Client: The target is a bacterial ACT domain-containing protein: MEMVKQFSIFMVNKPGILSRILDEFTNAKINIKALTVMDSVEHGVLRVVAENPEKMRNILSQTNIQFNETEVLSVTLPNQSGAFAAVTDKLAKAHINIAYAYVTSGAKGGKTTAILKVADVKKAMKVLKTTGSPSDDRRFAERRTHAARRG

The starting design is a 72-residue minibinder: GSSRTREIEAPVESKKGEGRATAKFDLDSRKVKIRIPNNGDREVVVNATLPRPPEEAIEIVKKLMKLLANID

This is the structural model for those sequences.
Amino acid sequence: MEMVKQFSIFMVNKPGILSRILDEFTNAKINIKALTVMDSVEHGVLRVVAENPEKMRNILSQTNIQFNETEVLSVTLPNQSGAFAAVTDKLAKAHINIAYAYVTSGAKGGKTTAILKVADVKKAMKVLKTTGSPSDDRRFAERRTHAARRG
Amino acid sequence: GSSRTREIEAPVESKKGEGRATAKFDLDSRKVKIRIPNNGDREVVVNATLPRPPEEAIEIVKKLMKLLANID
């Protein structure tokens, strides 16, 4: 697992803007580790984790498109049912709010890459890296779910 | 059964050869799962929430297929 840079690309409600962004990525041969598209009522957001953040930044800076960069947690999981839920449960027990998450799955028997936006990536990495399975006691369940995380 | 799912497929090319990408787009949630077989060796699966107009969503899915197929 690692801390990686995510690019959040903000698209106005214009036909073809997302389509043009994806063409730019394809033409520049951007290597994508994970991506998600989120469409709201007035705006869309493309979230992308690129293998080369400098290359991504250069391409986006040459366009007239609003974007930001943020640090996110990248977790490699076995591609099996319940693997992602286990990660989110561990973070919830440690009172780490997840603002959003998305996954990109590999082939059968391969790997799943999960991207999680959390406030403190280093804390989340520590929780997931240590022996989290024996340290979680059911009597801490109330603290585990710490007031309905709101993103 | 009658589901609110659209199926999308397109040919794709990668450095490892050609394949056929597929996707299922759920009209209610506007979520899509994109599957790109890499010449039978492995698959890349990406989930996304797409734009509201179905025609725009289908165009985006096809471009995502092309992008994901050309990743090293």
């Amino acid at each position: 697992m690692e801390m990686v840079k995510q690019f959040s690309i903000f698209m106005v409600n214009k036909p073809g803007i997302l389509s043009r962004i994806l063409d730019e990525f394809t033409n520049a041969k951007i290597n994508i580790k994970a991506l998600t598209v989120m469409d709201s009522v007035e705006h869309g957001v493309l979230r992308v984790v690129a293998e080369n953040p400098e290359k991504m930044r250069n391409i986006l800076s040459q366009t007239n498109i609003q974007f930001n960069e943020t640090e996110v947690l990248s977790v490699t999981l076995p591609n099996q049912s319940g693997a992602f839920a286990a990660v989110t449960d561990k973070l919830a027990k440690a009172h780490i709010n997840i603002a959003y998450a998305y996954v990109t799955s590999g082939a059968k028997g391969g790997k799943t890459t999960a991207i999680l936006k959390v406030a403190d990536v280093k804390k989340a990495m520590k929780v997931l890296k240590t022996t989290g399975s024996p340290s979680d006691d059911r009597r801490f369940a109330e603290r585990r779910t710490h007031a309905a995380r709101r993103g | 059964g009658s589901s609110r799912t659209r199926e999308i497929e397109a040919p794709v090319e990668s450095k490892k050869g050609e394949g056929r990408a597929t996707a299922k787009f759920d009209l209610d949630s506007r979520k899509v799962k994109i599957r790109i077989p890499n010449n039978g060796d492995r698959e890349v699966v990406v989930n996304a929430t797409l734009p509201r107009p179905p025609e725009e969503a289908i165009e985006i899915v096809k471009k995502l297929m092309k992008l994901l197929a050309n990743i090293d």

Where do they meet?

Consultant: The binder's helix 1 lies against target L18, L22, F25 and I32, a hydrophobic patch bordered by S19, D23 and T26. The binder's strand 4 runs beside target L35 to V37, pairing backbones with V37 and, at its other end, with target S105. All structures and binding changes here come from computational prediction, not lab measurement.

Client: Binder A48, on strand 4, rests against target V37. If the A48V mutant were built, would it outbind the starting design?

Consultant: Probably not; it is predicted to fall short. Valine still meets V37, and binder R52 gains a salt bridge to target D39, so the contacts don't explain the decline. The starting design remains the parent, the best so far.

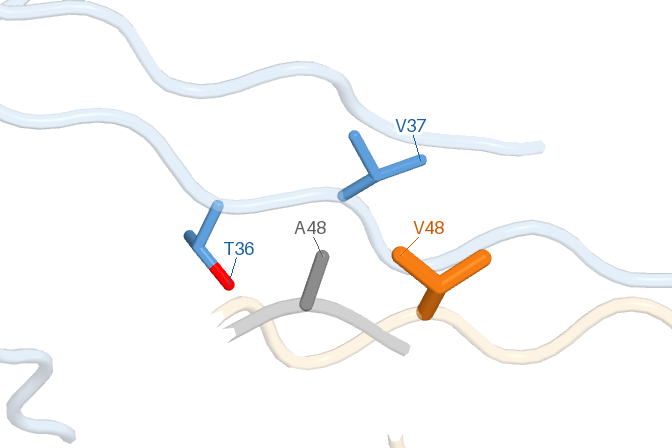
A48V beside target T36 and V37, with the old side chain gray, the new one orange and target residues blue. Throughout, dashed lines are the polar contacts of just the one model drawn; a bond that most other predictions lack is treated as absent in the text.

Client: Binder A48 touches target V37, I60 touches target L18, S19 and L22, and N70 has no steady partner. Is binding lost with A48S+I60M+N70Y?

Consultant: Yes, predicted binding declines steeply. Serine keeps V37, tyrosine only grazes target K29 and N31, and methionine loses L22. Binder K66 also leaves target T26. Flexible methionine may fit the patch less snugly than branched isoleucine, but its effect isn't isolated.

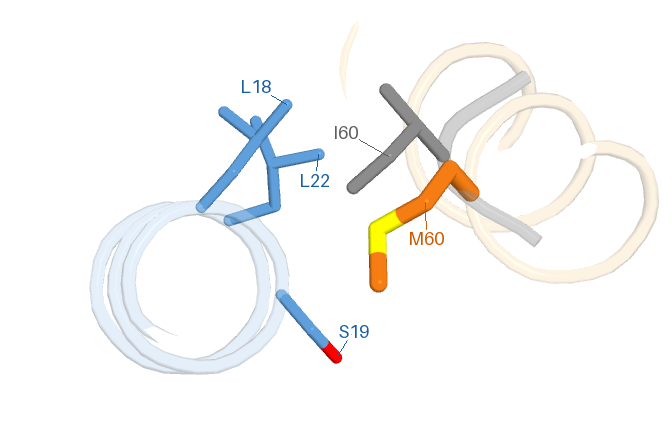
I60M with target L18, S19 and L22.

Client: Binder R30 forms a salt bridge with target D39, while I60 and L64 together cover target L18, S19, L22 and L35. Is R30K+I60Y+L64E bad news for binding?

Consultant: Yes, modelled binding suffers badly, and the mutant can't be placed reliably. A bulky ring and a carboxylate are probably hard to accommodate among those leucines.

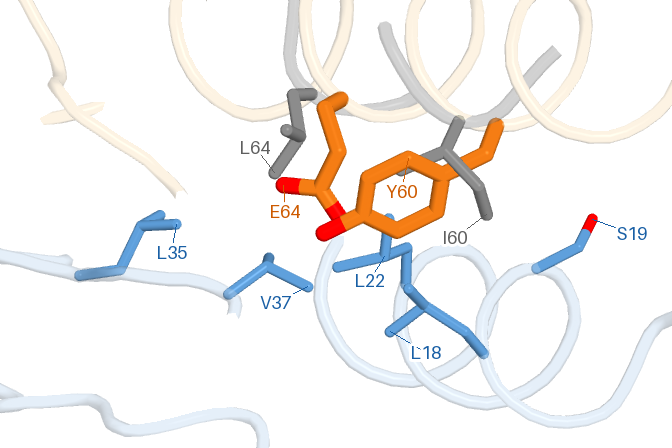
I60Y+L64E laid onto the parent's pose, near target L18, S19, L22, L35 and V37.

Client: E59, on the binder's helix, just brushes target S19. How does binding shift, if at all, with E59H?

Consultant: It shifts downward in the prediction. Histidine hydrogen-bonds to S19, and binder T49 and P51 engage target D39. However, binder I60 loses target L22, and binder D72 nears the like-charged target E51. Those costs may outweigh the new bonds.

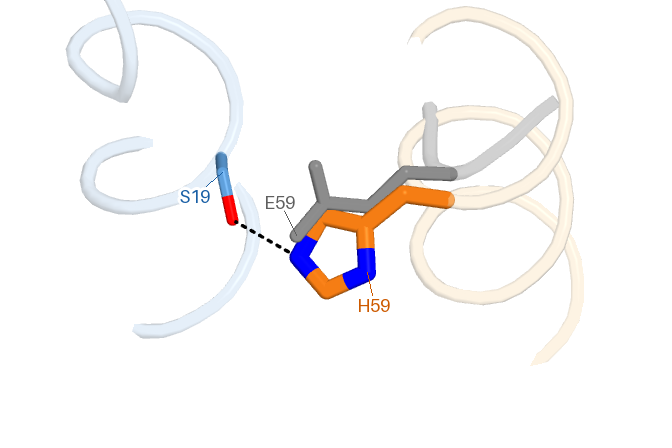
E59H beside target S19.

Client: Binder E43, in the loop before strand 4, lies against target A107. Assess whether E43Q damages binding.

Consultant: It does; computed binding suffers. Glutamine only skims target S105 and G106. Binder P51 and R52 pick up target D39, but the helix loses its I60 contact with target L22 and its K66 contact with target T26, suggesting a less favorable seating.

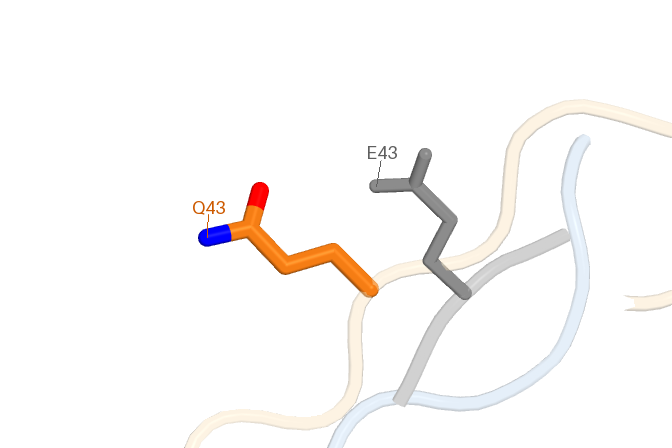
E43Q with the old binder laid onto the new pose and no target residue close enough to draw.

Client: Binder R42, in that loop, has no steady contact, and E56, on the helix, grazes target P15 and G16. Does R42L+E56I give the target a stronger partner than the parent?

Consultant: No, a weaker one is predicted. Leucine settles against target G106 and A107, while isoleucine finds no lasting partner. Trading charges for hydrophobic groups at the rim may bury too little to pay off.

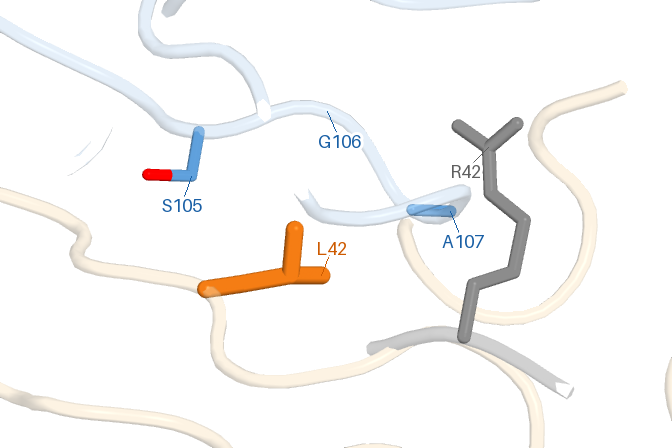
R42L near target S105, G106 and A107, with the old binder laid onto the new pose.

Client: Binder V45 pairs backbones with target S105, and L67, on the helix, nestles against target F25 and I32. Would V45H+L67Q beat the parent?

Consultant: Probably not; it is predicted to fall far short, with no dependable bound arrangement. A polar amide in L67's hydrophobic seat is a plausible cause, though the histidine could contribute.

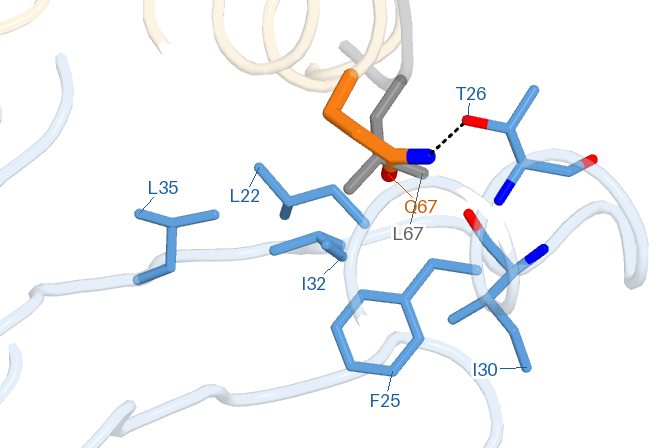
L67Q among target L22, F25, T26, I30, I32 and L35.

Client: Binder P51, just past strand 4, hardly reaches target D39. Is binding lost with P51K?

Consultant: No, the prediction is a gain. K51 lies against target D39 and S40, with a backbone hydrogen bond to D39. Nearby, binder T49 pairs backbones with D39, and binder L50 and R52 meet target V37 and L18, respectively. Proline restricts the backbone and lacks an amide hydrogen, so removing it probably lets the strand pairing extend. This mutant becomes the parent.

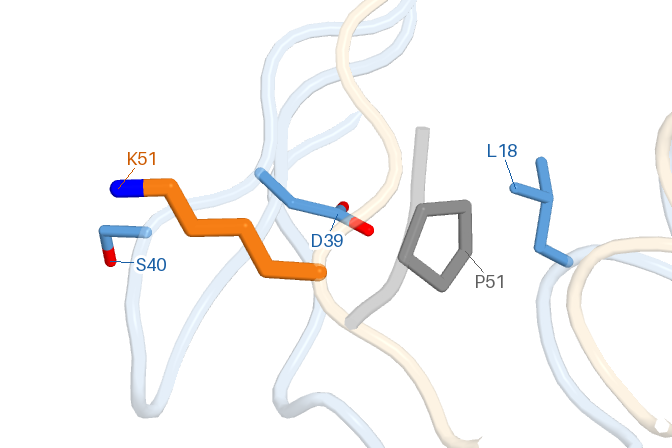
P51K with target L18, D39 and S40.

Client: Binder R52 now hydrogen-bonds to target N13, touches L18 and forms a salt bridge with D39. Is R52K bad news?

Consultant: Yes, predicted binding suffers. Lysine keeps the salt bridge but loses N13 and L18. Charge alone seems insufficient; arginine's broad guanidinium group can serve several partners at once.

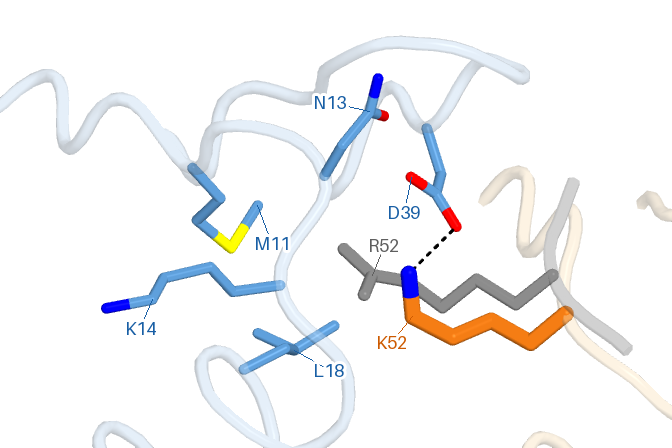
R52K among target M11, N13, K14, L18 and D39.

Client: Binder K51 contacts target D39 and S40, and I60 contacts target L18, S19 and L22. How does binding shift with K51F+I60H?

Consultant: Sharply downward, as modelled. Phenylalanine retains lysine's contacts and adds target V41, whereas histidine loses L22. That points toward the more polar residue at binder position 60, without proving it responsible.

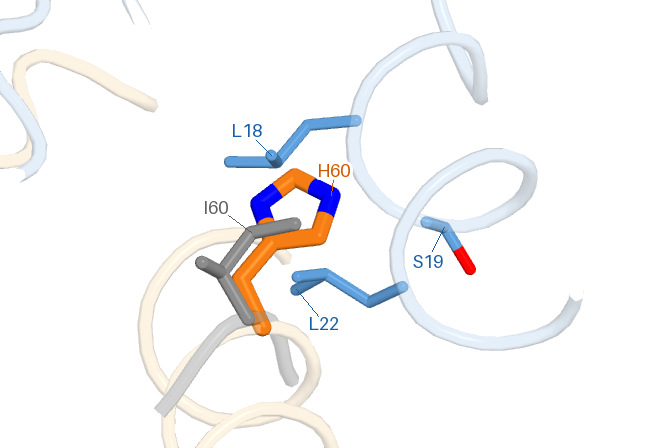
I60H with target L18, S19 and L22.

Client: Binder R42 has no steady partner, while R52 holds target N13, L18 and D39. Assess whether R42F+R52E damages binding.

Consultant: It does; predicted binding suffers greatly. Phenylalanine reaches target G106, but glutamate loses the hydrogen bond and salt bridge and merely brushes L18. Reversing the charge near acidic D39 is the likelier cause.

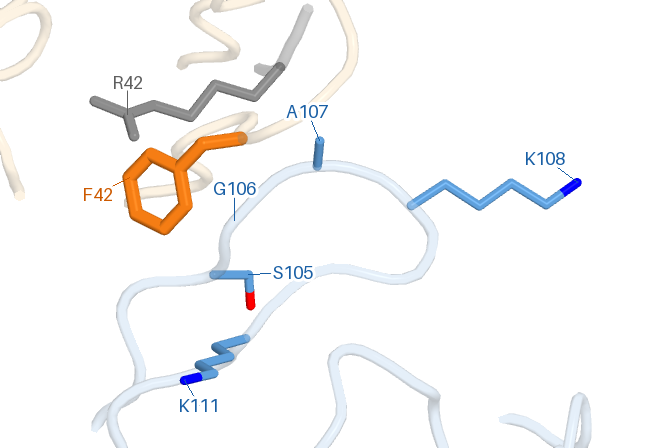
R42F near target S105, G106, A107, K108 and K111.

Client: Binder D41, in a loop, makes no steady contact, I60 sits by target L18, S19 and L22, and K66 leans on target T26. Does D41E+I60M+K66E make a stronger partner?

Consultant: No, a far weaker one is expected, and its placement is too uncertain to read contacts from. Methionine may disturb the packing, and E66 may be repelled by target D23.

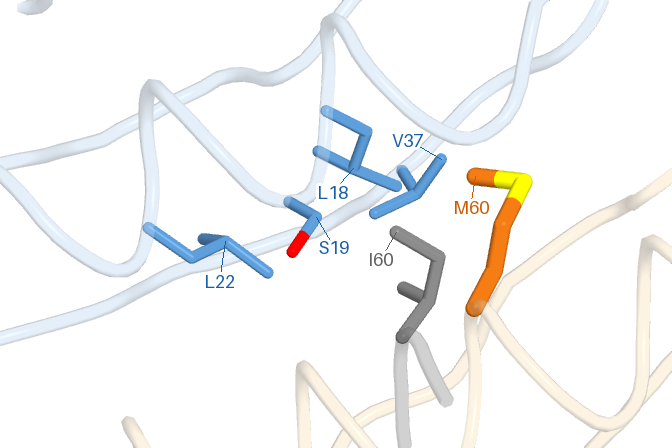
I60M with target L18, S19, L22 and V37.

Client: Binder E56 lightly touches target K14, P15 and G16. If built, would E56G beat the parent?

Consultant: Probably not; they are predicted to be about even. Glycine has no steady contact, binder K51 rearranges its hold on target D39, and binder R52 slips off target L18. The glutamate apparently contributes little here. The parent keeps E56.

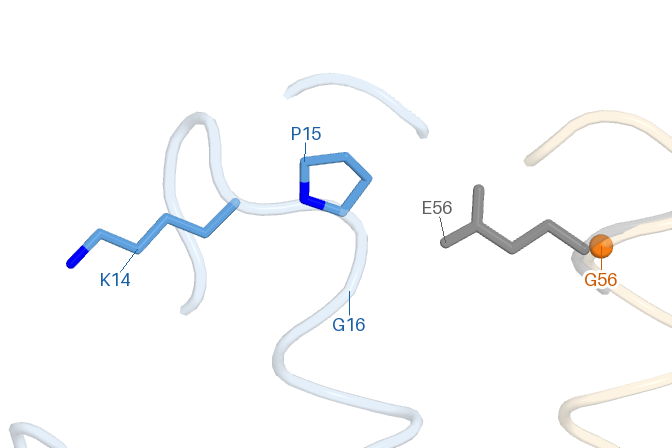
E56G beside target K14, P15 and G16.

Client: Binder V45 pairs with target S105, A48 touches target V37, and I71, past the helix, grazes target I32. Is binding lost with V45T+A48V+I71Q?

Consultant: No, predicted binding is gained. T45 keeps the backbone pairing, and V48 spans target T36 and V37. Q71 hydrogen-bonds to the backbone of target I30 and I32 and rests against N31 and I32. Binder V44, E56 and L68 also gain contacts with target A107, P15 and I32, respectively.

Glutamine's amide suits exposed loop backbone, and A48V alone was unfavorable earlier, so I71Q is a tempting explanation. Still, nothing isolates it, and valine may behave differently in this setting. All three enter the parent.

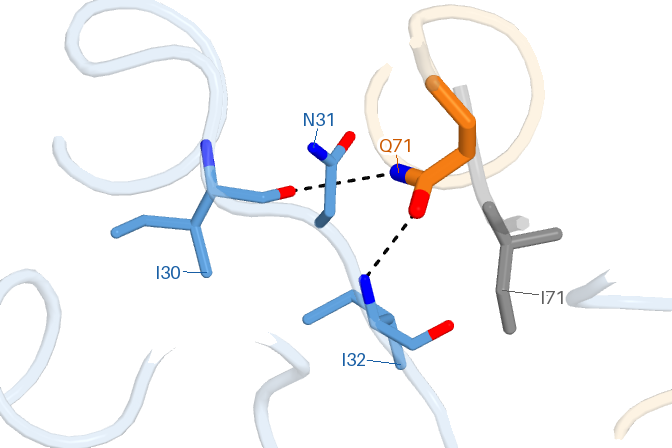
I71Q with target I30, N31 and I32, the old binder laid onto the new pose.

Client: Binder L50, on strand 4, touches target V37, and L68, on the helix, touches target I32. Is L50P+L68A bad news?

Consultant: Yes, computed binding suffers severely, and no trustworthy complex emerges. Proline may distort the pairing strand while alanine removes hydrophobic bulk; their shares can't be separated.

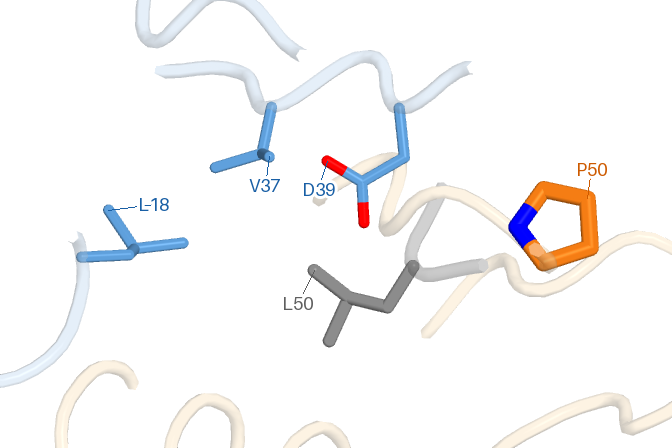
L50P laid onto the parent's pose, near target L18, V37 and D39.

Client: On strand 4, binder V46 touches target L35, and N47 has a backbone hydrogen bond with target T36. How does binding shift with V46I+N47F?

Consultant: It shifts upward in the prediction. I46 meets target T104 instead of L35, while F47 keeps the T36 bond and covers target V103. A few contacts elsewhere drop away, but the larger hydrophobic pair probably helps by reaching this second target strand. Both are carried forward.

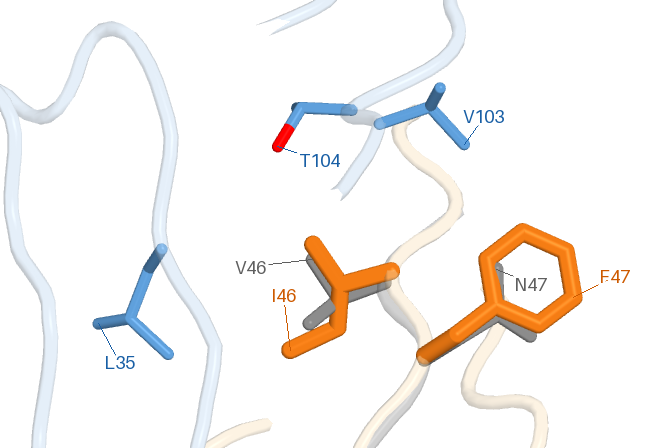
V46I+N47F with target L35, V103 and T104.

Client: Binder V44 skims target T104 and S105, V61 has no steady contact, and N70 skims target T26 and K29. Assess whether V44I+V61I+N70I damages binding.

Consultant: It doesn't; predicted binding is stable. I44 and I61 add no contacts. I70 settles onto T26 and K29, but binder K66 and L67 lose T26, and L67 also loses target I32, so gains and losses may cancel. The parent is unchanged.

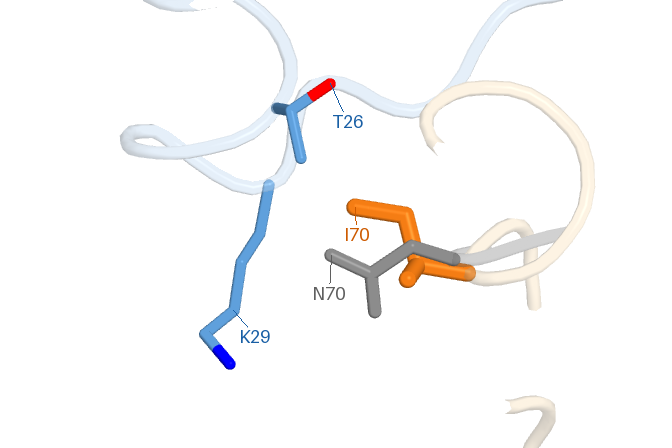
N70I beside target T26 and K29.

Client: Binder P11, on strand 1, has no steady contact, R52 engages target N13, L18 and D39, and E59 brushes target S19. Does P11K+R52M+E59K make a stronger partner?

Consultant: No, a weaker one, by prediction. Neither lysine finds a steady partner. Methionine touches target P15 but gives up arginine's contacts, and binder T49 loses its backbone bond to D39. Losing that polar network is the likely cost.

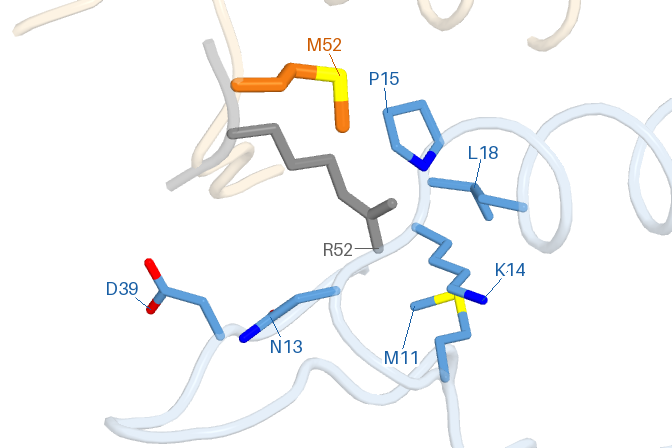
R52M among target M11, N13, K14, P15, L18 and D39.

Client: Which design comes out best overall?

Consultant: The one carrying V45T+V46I+N47F+A48V+P51K+I71Q, which has a confidently modelled interface and is predicted to bind far better than the start: GSSRTREIEAPVESKKGEGRATAKFDLDSRKVKIRIPNNGDREVTIFVTLKRPPEEAIEIVKKLMKLLANQD

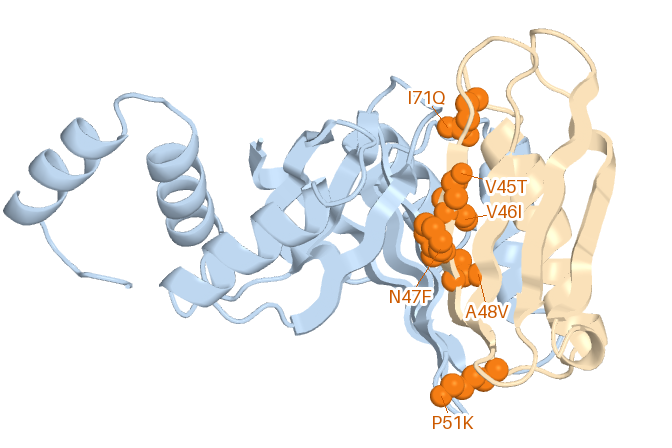
The final complex, with the target pale blue, the binder pale orange and side chains that differ from the start as orange spheres.

Client: What does this target want from a binder?

Consultant: The predictions favor a paired strand beside a hydrophobic helix face. Binder positions 43, 45 and 49 bond backbone to backbone with target A107, S105, V37 and D39. Hydrophobic side chains at 46, 47, 48 and 50 cover target T104, V103, T36 and V37. Just beyond, lysine is favored over proline at 51, and arginine at 52 links target N13, L18 and D39.

On the helix, they favor keeping binder I60, L64, L67 and L68 against the hydrophobic patch, with K63 paired to target D23 and K66 against target T26. Past the helix, glutamine at 71 can bond to the backbone of target I30 and I32.

They argue against proline at binder positions 50 and 51, replacing R52 or I60, and polar groups on the helix's hydrophobic face, though much of that evidence comes from combined substitutions. Even E43Q and E59H, at the rim, lower predicted binding, so any added contact has to be weighed against what shifts elsewhere.